The target was a GNAT family acetyltransferase from Priestia.

Target sequence: MKTEVRLLTDEDLKEAAIIYTNVFSARPWNEPWSINTAYARLYDISKTPGYIGIGYFHSENNKLTGFIVGNEEQWANYKTFYVNEICVLSSTQQTGIGTSFYLSLTSYLYKKK

Starting binder: MKIKKKRVKLRDGEAEVLVTVLPDGLIVAVAVKKPSGKVLALQLERDEDGNLRVYVKRVTKDGIELIPVHVWKPEELEQ

Modelled complex:
Amino acid sequence: MKTEVRLLTDEDLKEAAIIYTNVFSARPWNEPWSINTAYARLYDISKTPGYIGIGYFHSENNKLTGFIVGNEEQWANYKTFYVNEICVLSSTQQTGIGTSFYLSLTSYLYKKK
Amino acid sequence: MKIKKKRVKLRDGEAEVLVTVLPDGLIVAVAVKKPSGKVLALQLERDEDGNLRVYVKRVTKDGIELIPVHVWKPEELEQ
Repeated sequence: MKTEVRLLTDEDLKEAAIIYTNVFSARPWNEPWSINTAYARLYDISKTPGYIGIGYFHSENNKLTGFIVGNEEQWANYKTFYVNEICVLSSTQQTGIGTSFYLSLTSYLYKKK
Repeated sequence: MKIKKKRVKLRDGEAEVLVTVLPDGLIVAVAVKKPSGKVLALQLERDEDGNLRVYVKRVTKDGIELIPVHVWKPEELEQ
């Protein structure tokens, strides 16, 4: 599967919420998400100071296939980027964190500099 | 940029923790519960000697539980 990585925009959050709901309402999580509550959670994350959201888009049809959202936090002598949510479509899903998804995040954060 | 990966035993499963320090000093960190892939909270502390201490943070009925993952010395983080 080939993917393109870019920042999530406000316009992407609705598609992200649909994916989030579909993924986390299903097994093994079985969480009672609706599109509205998933959107509210992602929106709140997107308004957190230090927010960075990264989307993974299928290169052929430009559809969102997964995303990582998180925020930077400043401490006295270091900064941390904390991942708040990781979501991957079932058709591309792997158990646990895929190293390639994490590498895409770290590479993107490095390139922004 | 080398990914530091650790696994730590939890009461109800296992956590996989990834930590990367970027050249500008930004610490990128994530913990997920295996096998579900759900994100877990972390607490990171950097002491005055530059060691990075990493904990999985869980809220329990008895308060906050910090489960130690690893302590990286600063020279380990540069590679």

Every structure and every effect on binding described here was predicted by a computer model, and none was measured.

The first variant gave the binder arginine in place of Lys38, histidine in place of Gln43 and methionine in place of Leu44. Lys38 had lain against the target's Phe24 and Trp29 and formed a salt bridge with Glu31. Gln43 had no stable contact, while Leu44 touched the target's Tyr82 and hydrogen-bonded through its backbone to Tyr78.

This variant scored above the starting design and became the incumbent. Arg38 bridged the target's Glu31 and Glu85 and hydrogen-bonded to Tyr20. His43 grazed the target's Tyr82, and Met44 settled on Thr80 and Tyr82, its backbone now bonding to the latter. Arginine's broad charged tip plausibly suited the paired glutamates, though the gain belonged to the edits as a group.

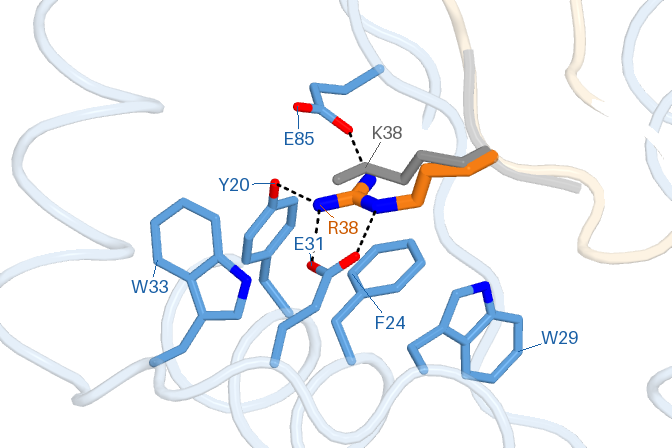
Arginine in place of Lys38 near the target's Tyr20, Phe24, Glu31 and Glu85, with the old side chain gray, the new one orange and target residues blue. Dashes in these pictures mark polar contacts in a single prediction; only those that persist from model to model count as bonds in the text.

Next came leucine in place of Gly25, leucine in place of Val30 and aspartate in place of Arg38. The binder's Gly25 had skimmed the target's Tyr78 and Lys79, Val30 had rested on Val83 and Tyr102, and Arg38 had held the glutamates. The result scored far below the incumbent, and the model could not place it reliably. Charge repulsion at position 38 was a likely contributor, although either leucine could also have interfered.

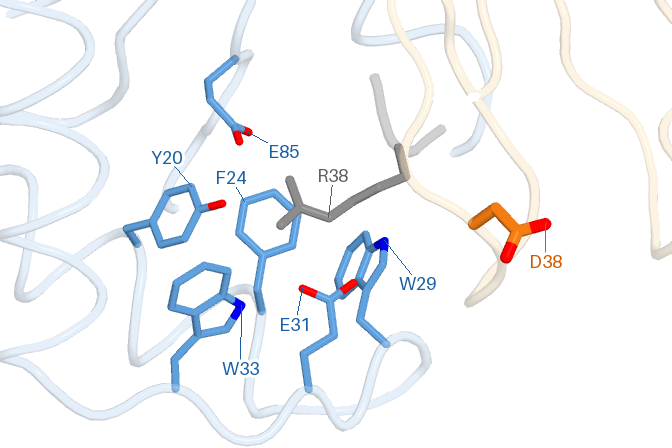
Aspartate in place of Arg38, laid onto the incumbent's pose, near the target's Glu31 and Glu85.

Tyrosine in place of Val39 altered a binder loop residue that sat against the target's Asn84, Glu85 and Ile86. This single edit scored far below the incumbent. The tyrosine touched the target's Val83 and Asn84 but missed Glu85 and Ile86, and a backbone hydrogen bond between binder Ala29 and target Val83 disappeared. The ring was probably too large to fit without disturbing the neighboring strands.

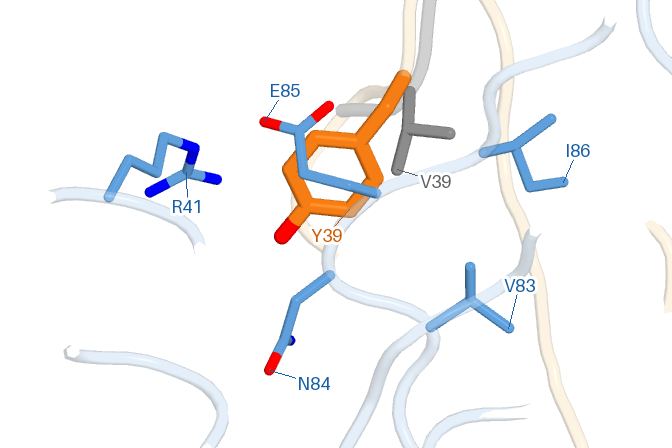
Tyrosine in place of Val39, beside the target's Val83, Asn84, Glu85 and Ile86.

Another variant combined valine in place of Ile3 with threonine in place of Ile27. The binder's Ile3 had touched the target's helical Tyr102 and Leu103. Ile27, on the binder's third strand, had covered the target's Tyr78 and Thr80 while pairing backbone to backbone with Lys79 and Phe81. The combination scored far below the incumbent and yielded no trustworthy pose. Both edits removed nonpolar surface, which may have mattered, but their effects could not be separated.

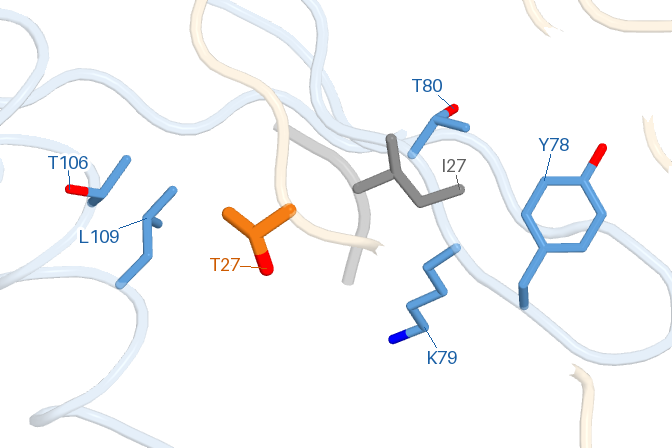
Threonine in place of Ile27, laid onto the incumbent's pose, near the target's Tyr78, Lys79 and Thr80.

Methionine in place of Val30 revisited the binder position facing the target's Val83 and Tyr102. It scored above the incumbent and was carried forward. Met30 kept those partners and also reached the target's Ile86, although binder Ile27 let go of target Tyr78. A longer, flexible side chain seemingly filled this hydrophobic patch more completely.

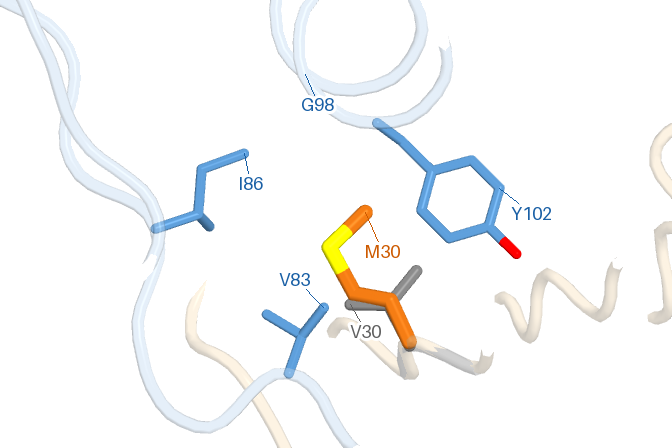
Methionine in place of Val30, among the target's Val83, Ile86 and Tyr102.

The binder then received lysine in place of Ile3, lysine in place of Leu18 and leucine in place of Val19. Ile3 had leaned on the target's Tyr102 and Leu103, Leu18 had also met Tyr102, and Val19 had only brushed that ring. The variant scored below the incumbent. Lys18 still reached the target's Tyr102, but Lys3 and Leu19 found no lasting partner, and binder Thr20 lost its packing and backbone hydrogen bond to the tyrosine. Charged residues were probably a poor cover for this nonpolar part of the helix.

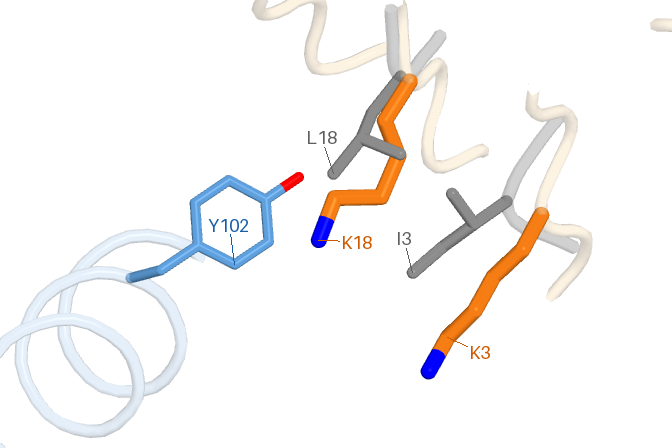
Lysines in place of Ile3 and Leu18 near the target's Tyr102, with the old binder laid onto the new pose.

Glycine in place of Ala29 was tried together with isoleucine in place of Val32. The binder's Ala29 had formed backbone hydrogen bonds with the target's Phe81 and Val83, whereas Val32 had no consistent contact. The pair scored above the incumbent and replaced it. Gly29 preserved the strand pairing, Ile32 lightly touched the target's Ile86, and binder Ile27 regained target Tyr78. Removing a methyl group may have let the strands sit more comfortably, but these small contact changes did not clearly explain the gain.

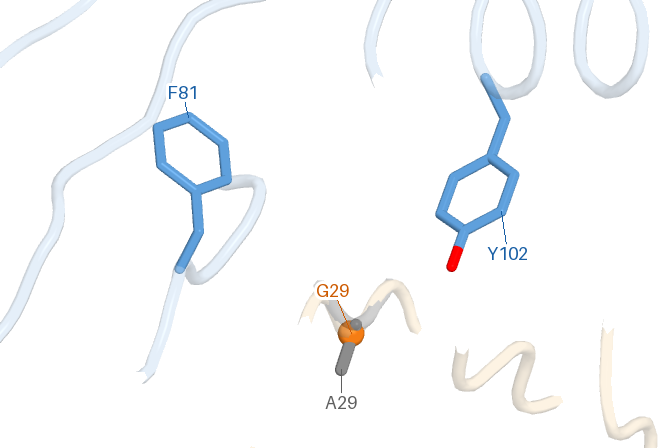
Glycine in place of Ala29, near the target's Phe81 and Tyr102.

Phenylalanine in place of Val19 enlarged a residue on the binder's second strand that had made only glancing contact with the target's Tyr102. It scored far below the incumbent. The new ring engaged that tyrosine no more than valine had, binder Arg46 lost its backbone hydrogen bond to target Tyr78, and some packing appeared elsewhere. The contacts left the size of the drop unexplained.

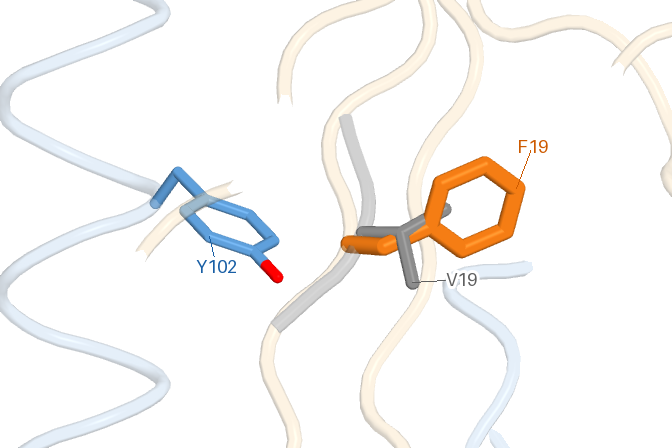
Phenylalanine in place of Val19, with the target's Tyr102.

With phenylalanine in place of Arg38, the binder exchanged a residue that touched the target's Phe24 and Trp29, hydrogen-bonded to Tyr20 and paired with Glu31 and Glu85. This variant scored below the incumbent. Phe38 lay against the target's Phe24, Trp29 and Glu31, but the hydrogen bond and salt bridges were gone. Aromatic packing apparently could not make up for the polar interactions of a positive side chain.

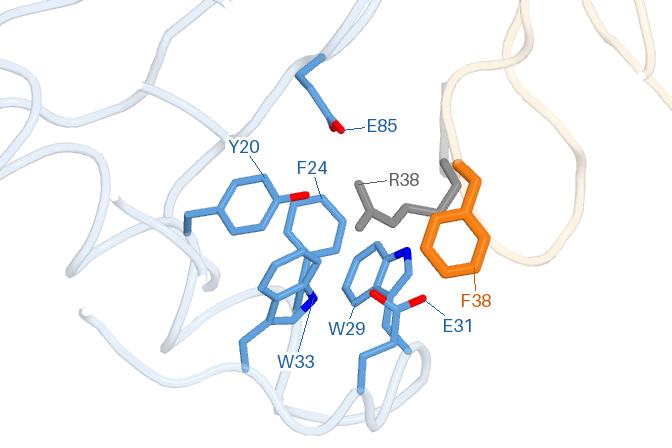
Phenylalanine in place of Arg38, among the target's Tyr20, Phe24, Trp29, Glu31 and Glu85.

The next variant carried tyrosine in place of Met30, glutamine in place of Met44 and lysine in place of Arg46. In the incumbent, Met30 touched the target's Val83 and Tyr102, Met44 covered Thr80 and Tyr82, and Arg46 both packed against and hydrogen-bonded to Tyr78. Together the edits scored far below the incumbent.

Tyr30 retained methionine's partners and added the target's Ile86, yet the adjacent Gly29 lost its backbone bonds to the target's Phe81 and Val83. Gln44 left the target's Tyr82, and Lys46 kept only its packing on Tyr78. A rigid ring at position 30 may have pried the strands apart, though it was not tested alone.

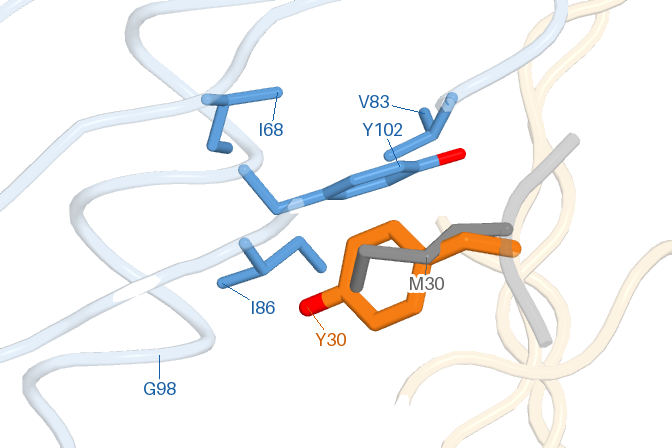
Tyrosine in place of Met30, near the target's Val83, Ile86 and Tyr102.

Serine in place of Leu26 was joined by glutamate in place of Arg38 and valine in place of Met44. The binder's Leu26 had nestled among the target's Lys79, Thr80, Phe81 and Leu109, with Arg38 at the glutamates and Met44 over Thr80 and Tyr82. The variant scored far below the incumbent, with no dependable binding arrangement. Lost hydrophobic bulk and another acid facing acids were both plausible causes.

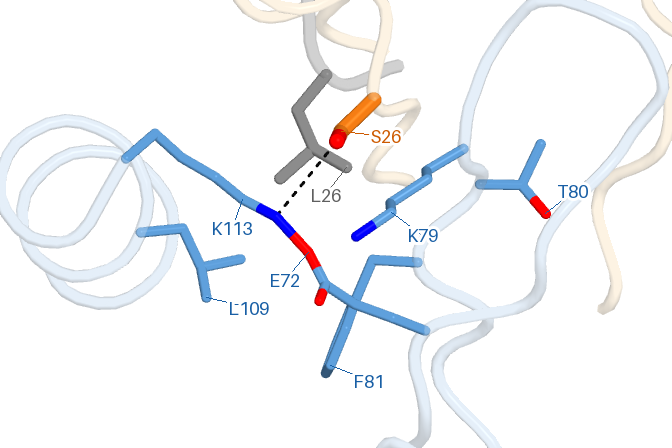
Serine in place of Leu26, with the target's Lys79, Thr80, Phe81 and Leu109.

A further set put valine in place of Ile3, glutamate in place of Asp24 and tryptophan in place of Met44. These binder residues had touched, respectively, the target's Tyr102 and Leu103, its Lys113, and its Thr80 and Tyr82. The set scored far below the incumbent. Val3 no longer reached the target's Leu103, Glu24 scarcely met Lys113, and Trp44 lost Tyr82. Binder Leu26 also slipped off target Phe81. Despite a new backbone bond between binder Gly25 and target Lys79, packing had thinned in several places, which likely accounted for the decline.

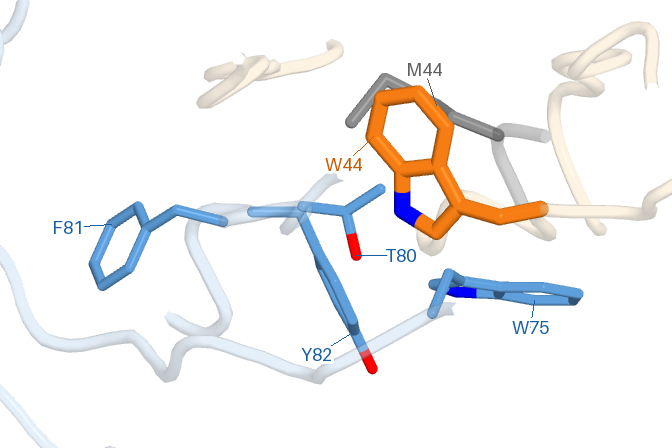
Tryptophan in place of Met44, near the target's Trp75, Thr80 and Tyr82.

Histidine in place of Leu22 came with asparagine in place of His43. The binder's Leu22 had rested on the target's Leu109 and Tyr110, and His43 had just reached Tyr82. This pair scored below the incumbent. His22 kept leucine's partners and hydrogen-bonded to the backbone of the target's Thr106, while Asn43 stayed marginal. However, binder Leu26 lost target Phe81, so the new bond may not have repaid the disturbed hydrophobic packing.

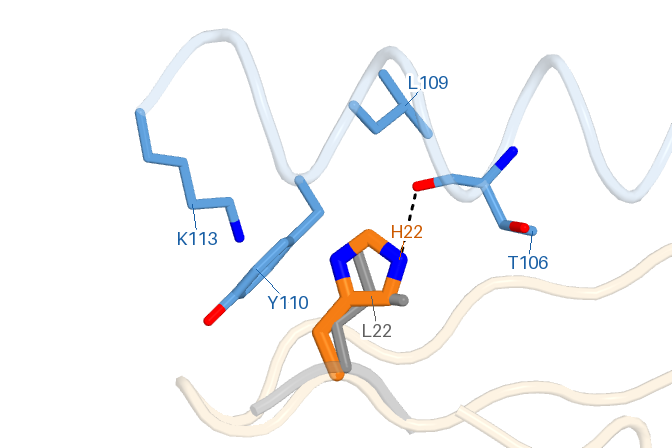
Histidine in place of Leu22, beside the target's Thr106, Leu109 and Tyr110.

Isoleucine in place of Leu26 was paired with leucine in place of Met44. Leu26 had spanned the target's Lys79, Thr80, Phe81 and Leu109, and Met44 had lain on Thr80 and Tyr82. The variant scored below the incumbent. Leu44 reproduced methionine's contacts, but Ile26 held only the target's Lys79. That suggested a problem of shape at position 26, since isoleucine is similarly hydrophobic but branches closer to the backbone.

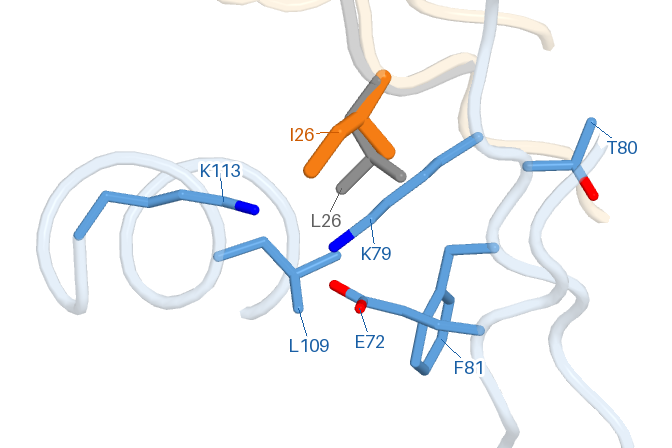
Isoleucine in place of Leu26, near the target's Lys79, Thr80, Phe81 and Leu109.

Then came phenylalanine in place of Leu18, phenylalanine in place of Pro23 and tryptophan in place of Gly25. The binder's Leu18 had met the target's Tyr102, Pro23 had met Tyr110, and Gly25 had grazed Lys79. The variant scored far below the incumbent, and its position on the target was uncertain. The rings may have crowded the interface, or the turn may have needed its proline and glycine.

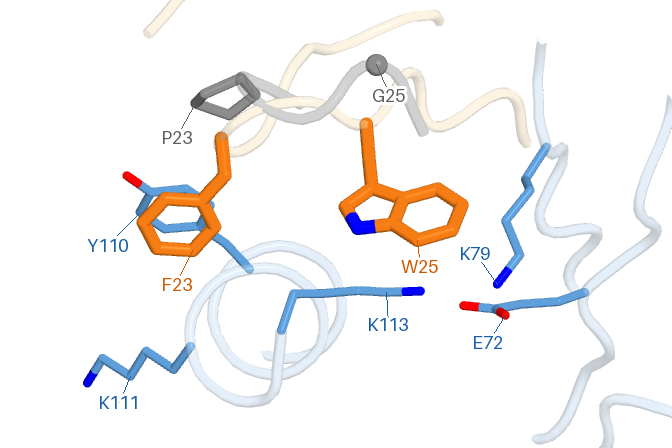
Tryptophan in place of Gly25 and phenylalanine in place of Pro23, laid onto the incumbent's pose, near the target's Lys79, Tyr110 and Lys113.

Methionine in place of Ser36 and tryptophan in place of Gly37 changed a binder loop. Ser36 had hydrogen-bonded through its backbone to the target's Trp29, and Gly37 had faintly touched Ile86. This variant scored about level with the incumbent and was not adopted. Met36 kept the bond and packed against the target's Pro28 and Trp29, while Trp37 reached Gly98. The loop appeared to tolerate bulk without profiting from it.

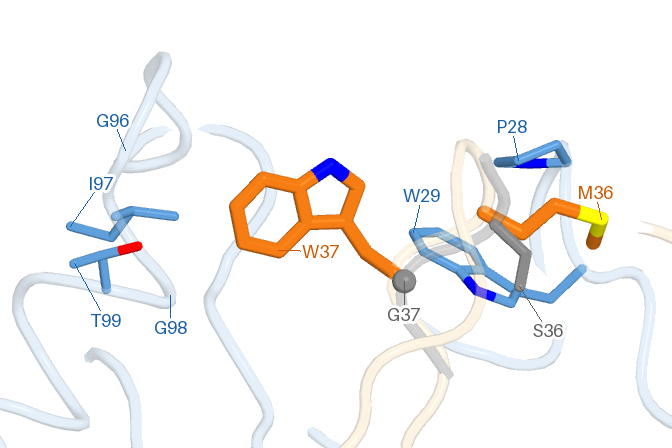
Methionine in place of Ser36 and tryptophan in place of Gly37, near the target's Pro28, Trp29 and Gly98.

The best design overall therefore carried Gly29, Met30, Ile32, Arg38, His43 and Met44. It scored far above the starting binder, and its interface was predicted with confidence.

Final binder: MKIKKKRVKLRDGEAEVLVTVLPDGLIVGMAIKKPSGRVLALHMERDEDGNLRVYVKRVTKDGIELIPVHVWKPEELEQ

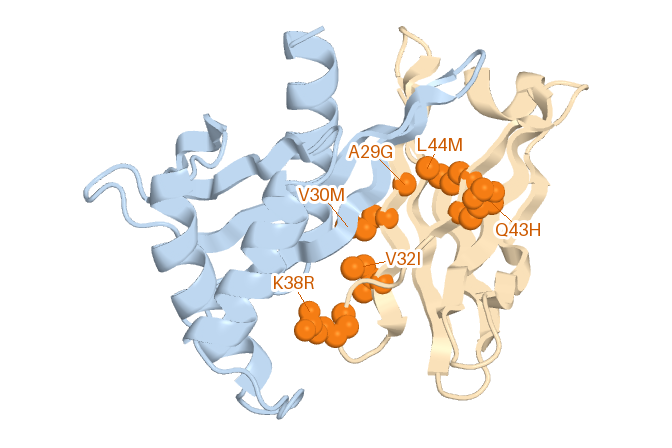
The final complex, with the target pale blue, the binder pale orange and side chains that differ from the start as orange spheres.

The predictions favored a binder whose strand paired, through Ile27 and Gly29, with the backbone of the target's Lys79, Phe81 and Val83. Around that pairing they favored well-fitted hydrophobic side chains: leucine at binder position 26 against the target's Phe81 and Leu109, flexible methionine at 30 against Val83 and Tyr102, compact valine at 39, and methionine, or perhaps leucine, at 44 over Thr80 and Tyr82. The binder's Ile3, Leu18, Thr20, Leu22 and Val28 covered the target helix from Tyr102 to Tyr110, and arginine at 38 suited the target's Glu31 and Glu85.

The predictions most directly argued against aromatic rings at binder positions 19, 38 and 39. Less certainly, because the edits came in groups, they disfavored acids at 38, a bulky residue at 25, and smaller or more polar replacements for the hydrophobic anchors. Extra contacts were not enough in themselves, particularly when the strand pairing or nearby packing suffered.